Researcher: The target is acyl-coenzyme A thioesterase 13 from Thoracicalcarea, perhaps one domain of it: MLSIFGRLSLMAMRPSTIATRLYSGHDQHVFSMVQQILKTATTTTGFDRMASNMEVVSVEPGKVRVQFKVEEEHLNGHGTLHGGYTSFLTDLISTLALMTTGNGNPGVSTDLSVAYMRSAKLNEIITIDADTLKTGKLLTFSTVDFRNEAGKLIAQGKHTKFVGGGASS
The binder is a nanobody, and this is the first working design: QVQLQESGGGLVQAGGSLRLSCAASGSTLSDYSLGWYRQAPGKLRELVAAIGVNGIAFYADSVKGRFTISRDNAKNTVYLQMNSLKAEDTAVYYCNALRFSSGEYEFYWGQGTQVTVSS

Co-folded model of the target and the binder:
Amino acid sequence: MLSIFGRLSLMAMRPSTIATRLYSGHDQHVFSMVQQILKTATTTTGFDRMASNMEVVSVEPGKVRVQFKVEEEHLNGHGTLHGGYTSFLTDLISTLALMTTGNGNPGVSTDLSVAYMRSAKLNEIITIDADTLKTGKLLTFSTVDFRNEAGKLIAQGKHTKFVGGGASS
Amino acid sequence: QVQLQESGGGLVQAGGSLRLSCAASGSTLSDYSLGWYRQAPGKLRELVAAIGVNGIAFYADSVKGRFTISRDNAKNTVYLQMNSLKAEDTAVYYCNALRFSSGEYEFYWGQGTQVTVSS
């Protein structure tokens, strides 16, 4: 079985901008796959459309970086980034990162938590880094870091998924 | 296995239109998300448009309002209607098909078709 996920080259990235990566042919394949999964999952009439402005920045085995601009639809009643949306993104983006490992099994969530550290406001650009920390036989463990343009951590998510059953219906 | 074949590329004047087709064989496309990508010389391959199983389309900002992706599951074909073409649209265009089945993702590419927009 050929691995879909080859080695990735990470080029230097400018602060507060979306950086374009130079990928090999195989790495372009994985990047394109992740990008299409994200765009089609969020191009919908349902709740997931809230992340339709999300852009994939880079992909490495077990790791995905995305960015989005905070828009009015992402705000809570106090005018800051909604904590519930941050929880949703923890689930979504860590799942994308997990799909870059092994056979792409998205698993089933068993635990999701978010620590909120700083607020984010309208028009801020948020960088999200999901990292698959451990892939065990039955469980996977991930972190999802949310950073503002100054590089400060605004939230950190943790996500545990069950992958041992394998099948999806 | 899915095999994808693009057609409809060619030379067209700026401001003109082309319709690309991508026909599939080996499996039906009805449970695939479908995409069109393009690659210009010296540039990375970029997603132009995608259409989910739900029939809802995504477009890159550079082509919104000018390009339309559609699918015809009965004909096992995805289309890209390209209007108001610009020199910047010159590229090789690739279709693809993506689905999750039997515990893995399947992601297939066509061979590509050249689109050249002359001024």
Where do they meet?

Modeller: Numbering runs straight along each chain. On the target, the site is a helix carrying Q28, H29, S32, M33, Q35, Q36, I37, K39 and T40, the T43–T45 loop after it, and M99 with the N103–P106 loop. It mixes greasy and polar surface. In the binder, CDR3 covers much of the helix: N96 hydrogen-bonds to Q36, L98 rests on Q36 and I37, and Y105 and F107 both reach M33. CDR2 sits near K39, T43 and T44. Every structure here is computed, and every verdict on binding is inferred from such models; nothing has been measured.

Researcher: Trial 1 is S33V/G52S/F100Q. Is it expected to increase the affinity of the binder for the target?

Modeller: No; a large decrease is expected. In the working design, S33 in CDR1 hydrogen-bonds to the target's Q36, F100 in CDR3 lies against P106, and G52 in CDR2 comes only near T40. The variant has no reliable predicted placement. Valine cannot make serine's hydrogen bond and glutamine is less greasy than phenylalanine, which may contribute, but the three changes can't be separated. None is kept.

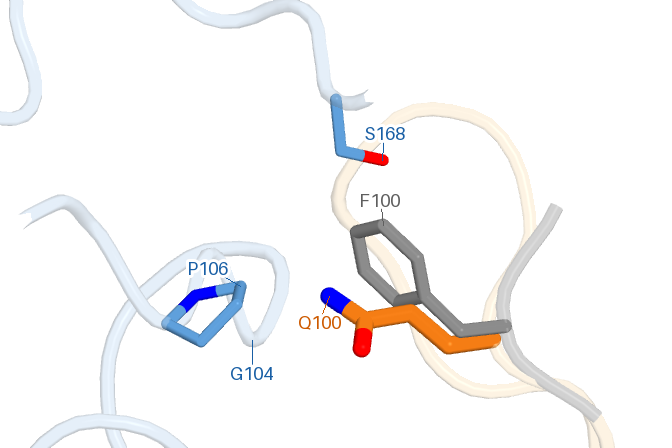
F100Q laid onto the earlier design's pose, near target residues G104, P106 and S168; old side chain gray, new one orange, target blue. In every panel, a dashed line is a polar contact in that particular model; the discussion ignores those that don't recur across predictions.

Researcher: Trial 2 is N96R, in CDR3. Kindly let me know what you would expect it to do to the strength of binding, if anything.

Modeller: Probably weaken it, and severely. N96 hydrogen-bonds to the target's Q36; with arginine, the model finds no dependable pose. A likely reason is size and charge: arginine is much longer than asparagine and positively charged. The working design keeps N96.

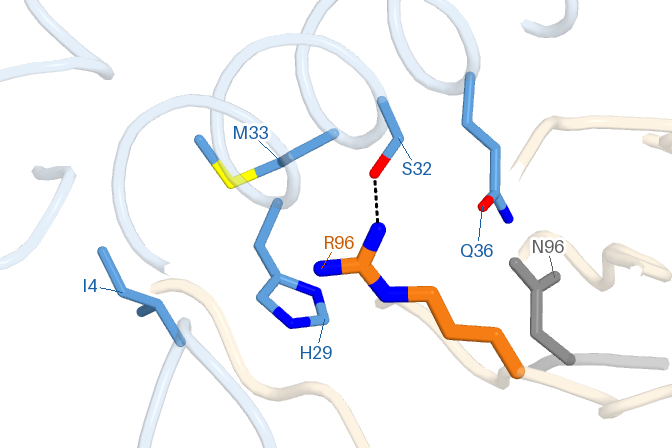
N96R, with target residues I4, H29, S32, M33 and Q36.

Researcher: Trial 3 is G35R/F58A/F107M. What's it likely to do to binding?

Modeller: Likely diminish it. G35 in CDR1 only skirts Q36, F58 in CDR2 covers K39 and T43, and F107 in CDR3 covers H29, S32 and M33. In the variant the binder adopts a different pose: R35 meets M33, A58 meets H29, and M107 moves to N105, P106 and A167. Losing two aromatic rings plausibly loosens the original fit, though no single change can be blamed. All three are dropped.

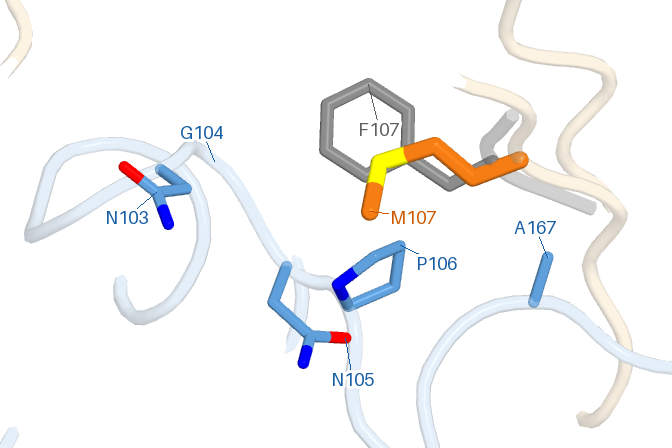
F107M, with the old binder laid onto the new pose, near target residues N103, G104, N105, P106 and A167.

Researcher: Trial 4 is F58Y, in CDR2. True or false: relative to the working design, it would favor binding to the target.

Modeller: True, by prediction. Y58 keeps the same contacts as F58, against the target's K39 and T43. The change retains the ring and adds a hydroxyl, which may suit these polar neighbours, although no new hydrogen bond appears. F58Y is carried forward.

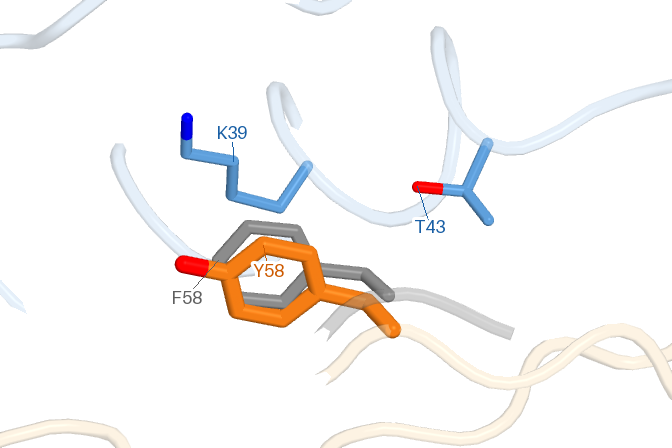
F58Y beside target residues K39 and T43.

Researcher: Say we engineer Y108L into CDR3 for trial 5. Gain, loss, or no real change in binding?

Modeller: Loss, according to the models. Neither Y108 nor L108 holds a steady contact with the target, yet the pose shifts. The contacts don't explain why, so Y108 stays.

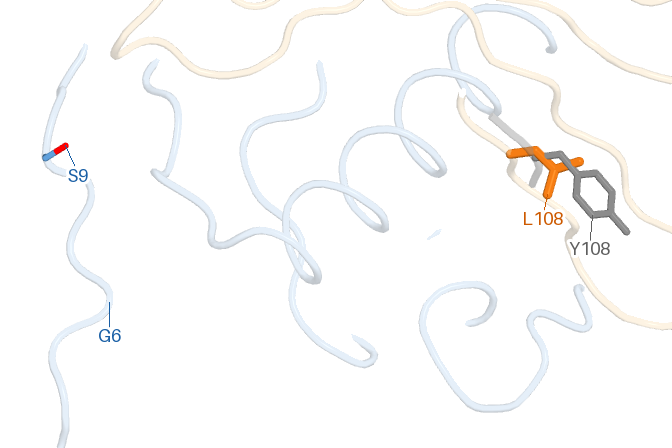
Y108L, with target residues G6 and S9 nearest.

Researcher: Trial 6 is A50L/Y58Q/Y105R. Answer with up, down, or flat: how does the variant affect binding?

Modeller: Down, and steeply, by prediction. A50 in CDR2 lies just within reach of Q36 and T40, Y58 covers K39 and T43, and Y105 in CDR3 packs among M33, I37, M99 and G104. No trustworthy pose remains. Placing a charged arginine among greasy residues is a plausible problem, as is losing the ring at 58, but the trial doesn't separate them. The working design is unchanged.

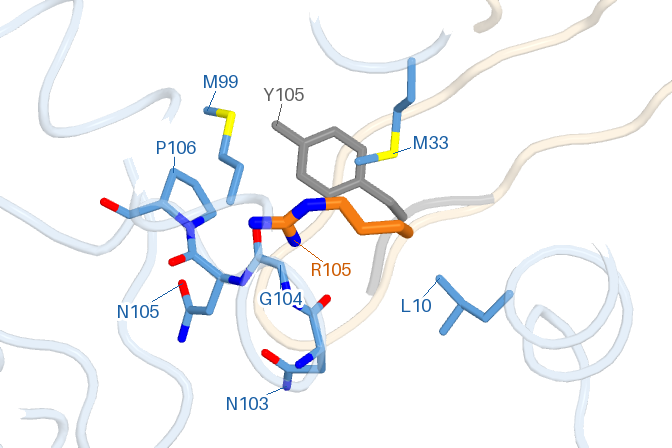
Y105R laid onto the earlier design's pose, among target residues L10, M33, M99, N103, G104, N105 and P106.

Researcher: Trial 7 is S102D, in CDR3. Is it expected to increase affinity?

Modeller: No; no change is expected. Neither S102 nor D102 has a steady target contact, so the new negative charge probably has little to act on. S102 stays.

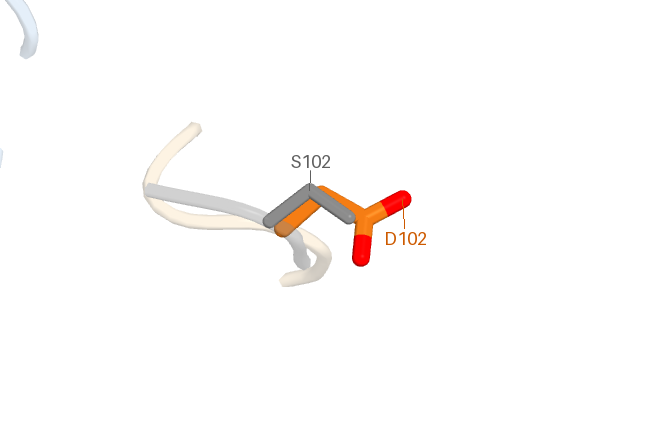
S102D, with no target residue close enough to be drawn.

Researcher: Trial 8 is A57S, in CDR2. What would you expect it to do to the strength of binding, if anything?

Modeller: Probably weaken it, by a wide margin. Both A57 and S57 only graze the target's T43, but the pose shifts with serine. Those contacts can't account for so large a predicted drop. A57 is retained.

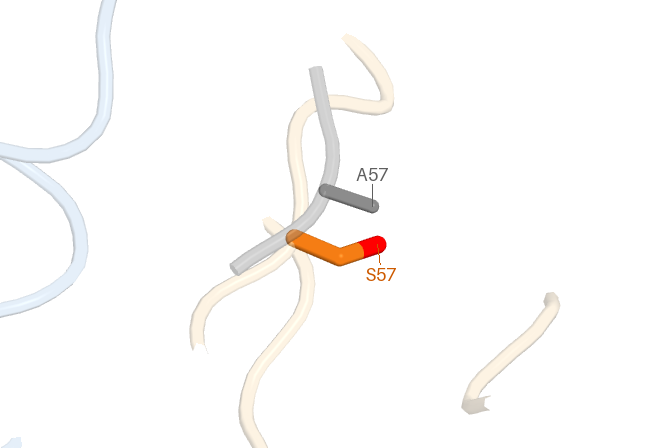
A57S, with no target residue close enough to be drawn.

Researcher: Trial 9 is G35D/I56L/L98F. What's that likely to do to binding?

Modeller: Likely diminish it greatly. G35 sits at the edge of Q36, I56 in CDR2 packs against T43 and T44, and L98 in CDR3 against Q36 and I37. The variant can't be placed with confidence. Phenylalanine may be too bulky at 98, or aspartate's charge unwelcome at 35; the trial can't say which. All three revert.

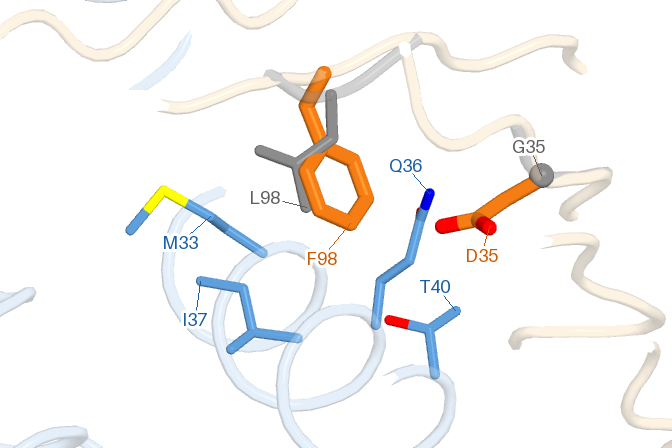
L98F and G35D laid onto the earlier design's pose, near target residues M33, Q36, I37 and T40.

Researcher: Trial 10 is L34S/G103Y/E104G. True or false: it would favor binding, relative to the working design.

Modeller: True, the models suggest. S34 in CDR1 stays at the fringe of Q36, as L34 does. In CDR3, the backbone of binder residue 103 keeps its hydrogen bond to the target's N103, and G104 lightly touches target N103, G104 and N105, where E104 touches R7 and N103. The pose shifts: F100 leaves P106 for I37 and M99, L98 gains M33, and Y105 gives up I37 and M99. F100's greasier surroundings may help, but credit belongs to the trio as a whole. All three changes are carried forward.

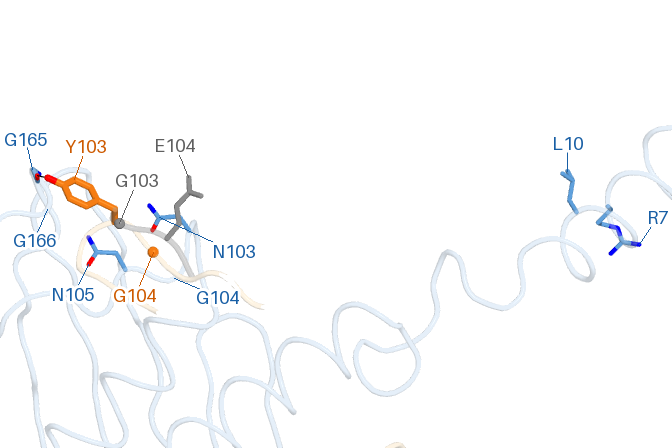
E104G and G103Y, with target residues R7, L10, N103, G104, N105, G165 and G166.

Researcher: Trial 11 puts N54Y into CDR2. Gain, loss, or no real change?

Modeller: No real change is predicted. N54's side chain hydrogen-bonds to the backbone of the target's T43, while Y54 has no steady contact. Meanwhile Y37, in the framework, swaps its hydrogen bond with Q36 for one with Q35. That new bond may offset the lost one. N54 stays.

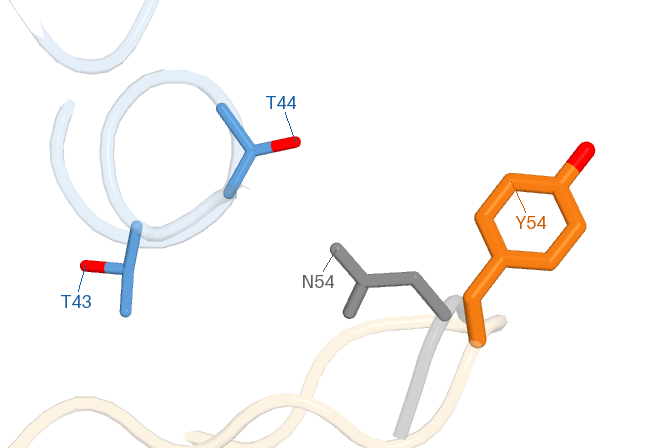
N54Y near target residues T43 and T44.

Researcher: Trial 12 is S33T, in CDR1. Up, down, or flat?

Modeller: Down, far down, by prediction. S33's hydrogen bond to Q36 disappears, T33 rests on T40 instead, and the pose shifts. The backbone hydrogen bond between binder Y105 and target N103 goes too. Threonine keeps a hydroxyl, so its extra bulk is the likelier culprit. S33 remains.

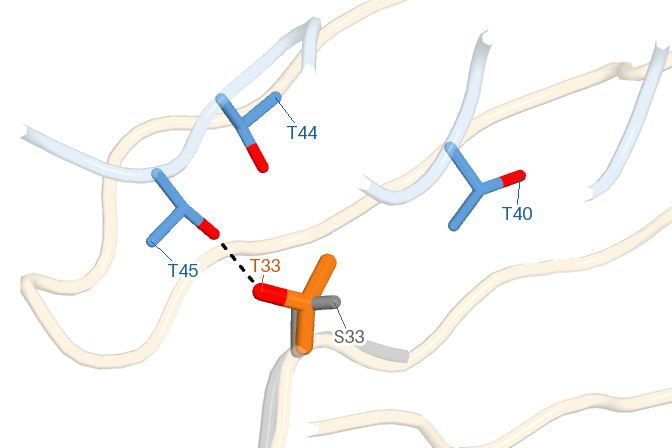
S33T, with the old binder laid onto the new pose, near target residues T40, T44 and T45.

Researcher: Trial 13 is F100V, in CDR3. Is an increase in affinity expected?

Modeller: Yes, an increase is expected. V100 still packs on I37 and M99, as F100 does in the working design. Y105 regains M99 but loses its backbone hydrogen bond with target N103. Perhaps the smaller, still greasy side chain leaves Y105 more room. F100V is carried forward.

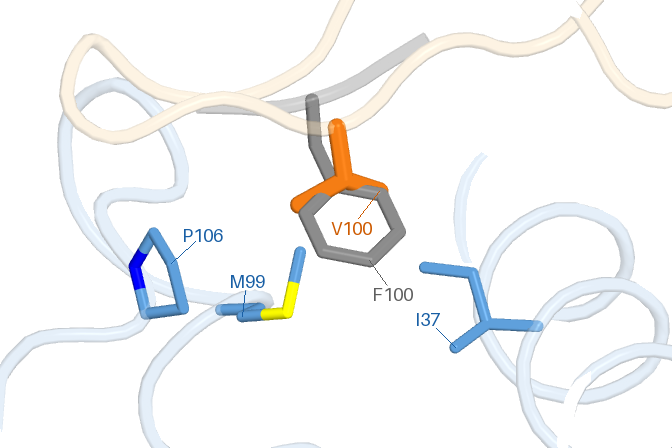
F100V beside target residues I37, M99 and P106.

Researcher: Trial 14 is I51L, in CDR2. What would it do to the strength of binding, if anything?

Modeller: Probably nothing. Either residue merely brushes T40, and the two are alike in size and greasiness. L98 loses its contact with M33, with no predicted cost overall. I51 stays.

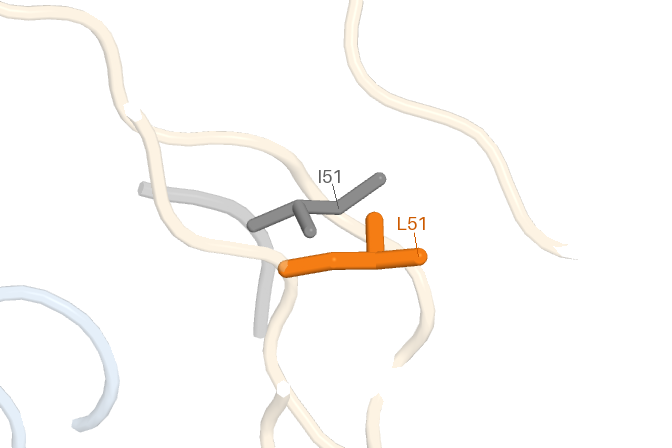
I51L, with no target residue close enough to be drawn.

Researcher: Trial 15 is F107S, in CDR3. What's it likely to do to binding?

Modeller: Likely nothing, which is surprising on contacts alone. F107 covers H29, S32 and M33; S107 holds none of them steadily. The pose shifts and W109, in the framework, now packs on H29, which may compensate. F107 stays.

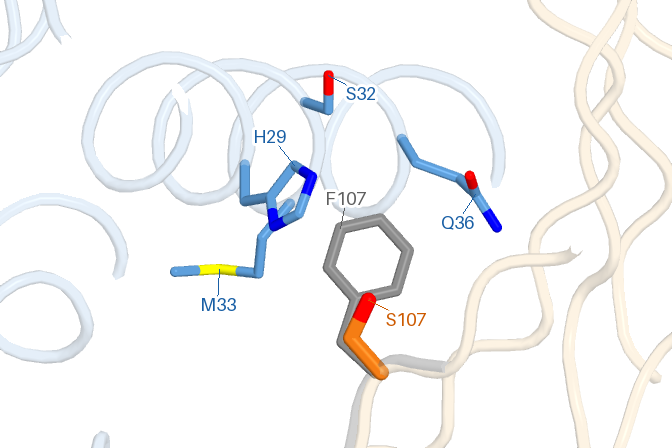
F107S, with target residues H29, S32, M33 and Q36.

Researcher: So which design is best overall?

Modeller: The working design after trial 13, carrying L34S, F58Y, F100V, G103Y and E104G. It is predicted to bind far more strongly than the starting design, through a confidently modelled interface.
Final sequence: QVQLQESGGGLVQAGGSLRLSCAASGSTLSDYSSGWYRQAPGKLRELVAAIGVNGIAYYADSVKGRFTISRDNAKNTVYLQMNSLKAEDTAVYYCNALRVSSYGYEFYWGQGTQVTVSS

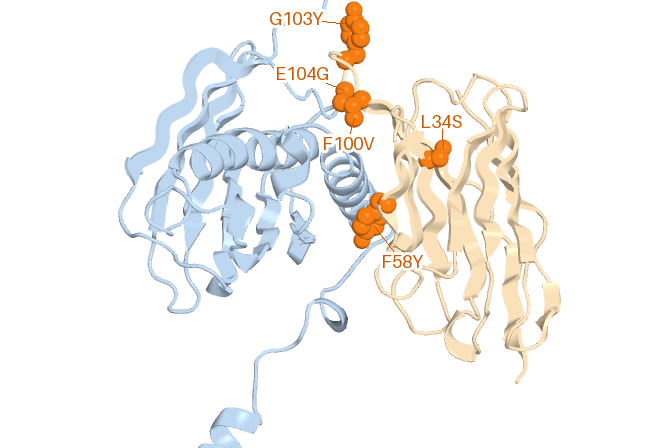
The whole final complex, target pale blue and binder pale orange, with side chains that differ from the start as orange spheres.

Researcher: What does this target want from a binder?

Modeller: The predictions favor a small serine at 33 and asparagine at 96, both hydrogen-bonded to Q36; threonine at 33 and arginine at 96 each look very costly alone. They favor tyrosine at 58, against K39 and T43, and a compact greasy side chain at 100, facing I37 and M99. Leucine at 98 and tyrosine at 105 fill the greasy patch around M33, but their replacements are tried only within groups, so the case for them is weaker. The L34S/G103Y/E104G trio helps as a set. Positions 51, 54, 102 and 107 tolerate the single swaps tried. Best avoided are extra bulk at 33, arginine at 96, and, for reasons the contacts don't show, A57S and Y108L.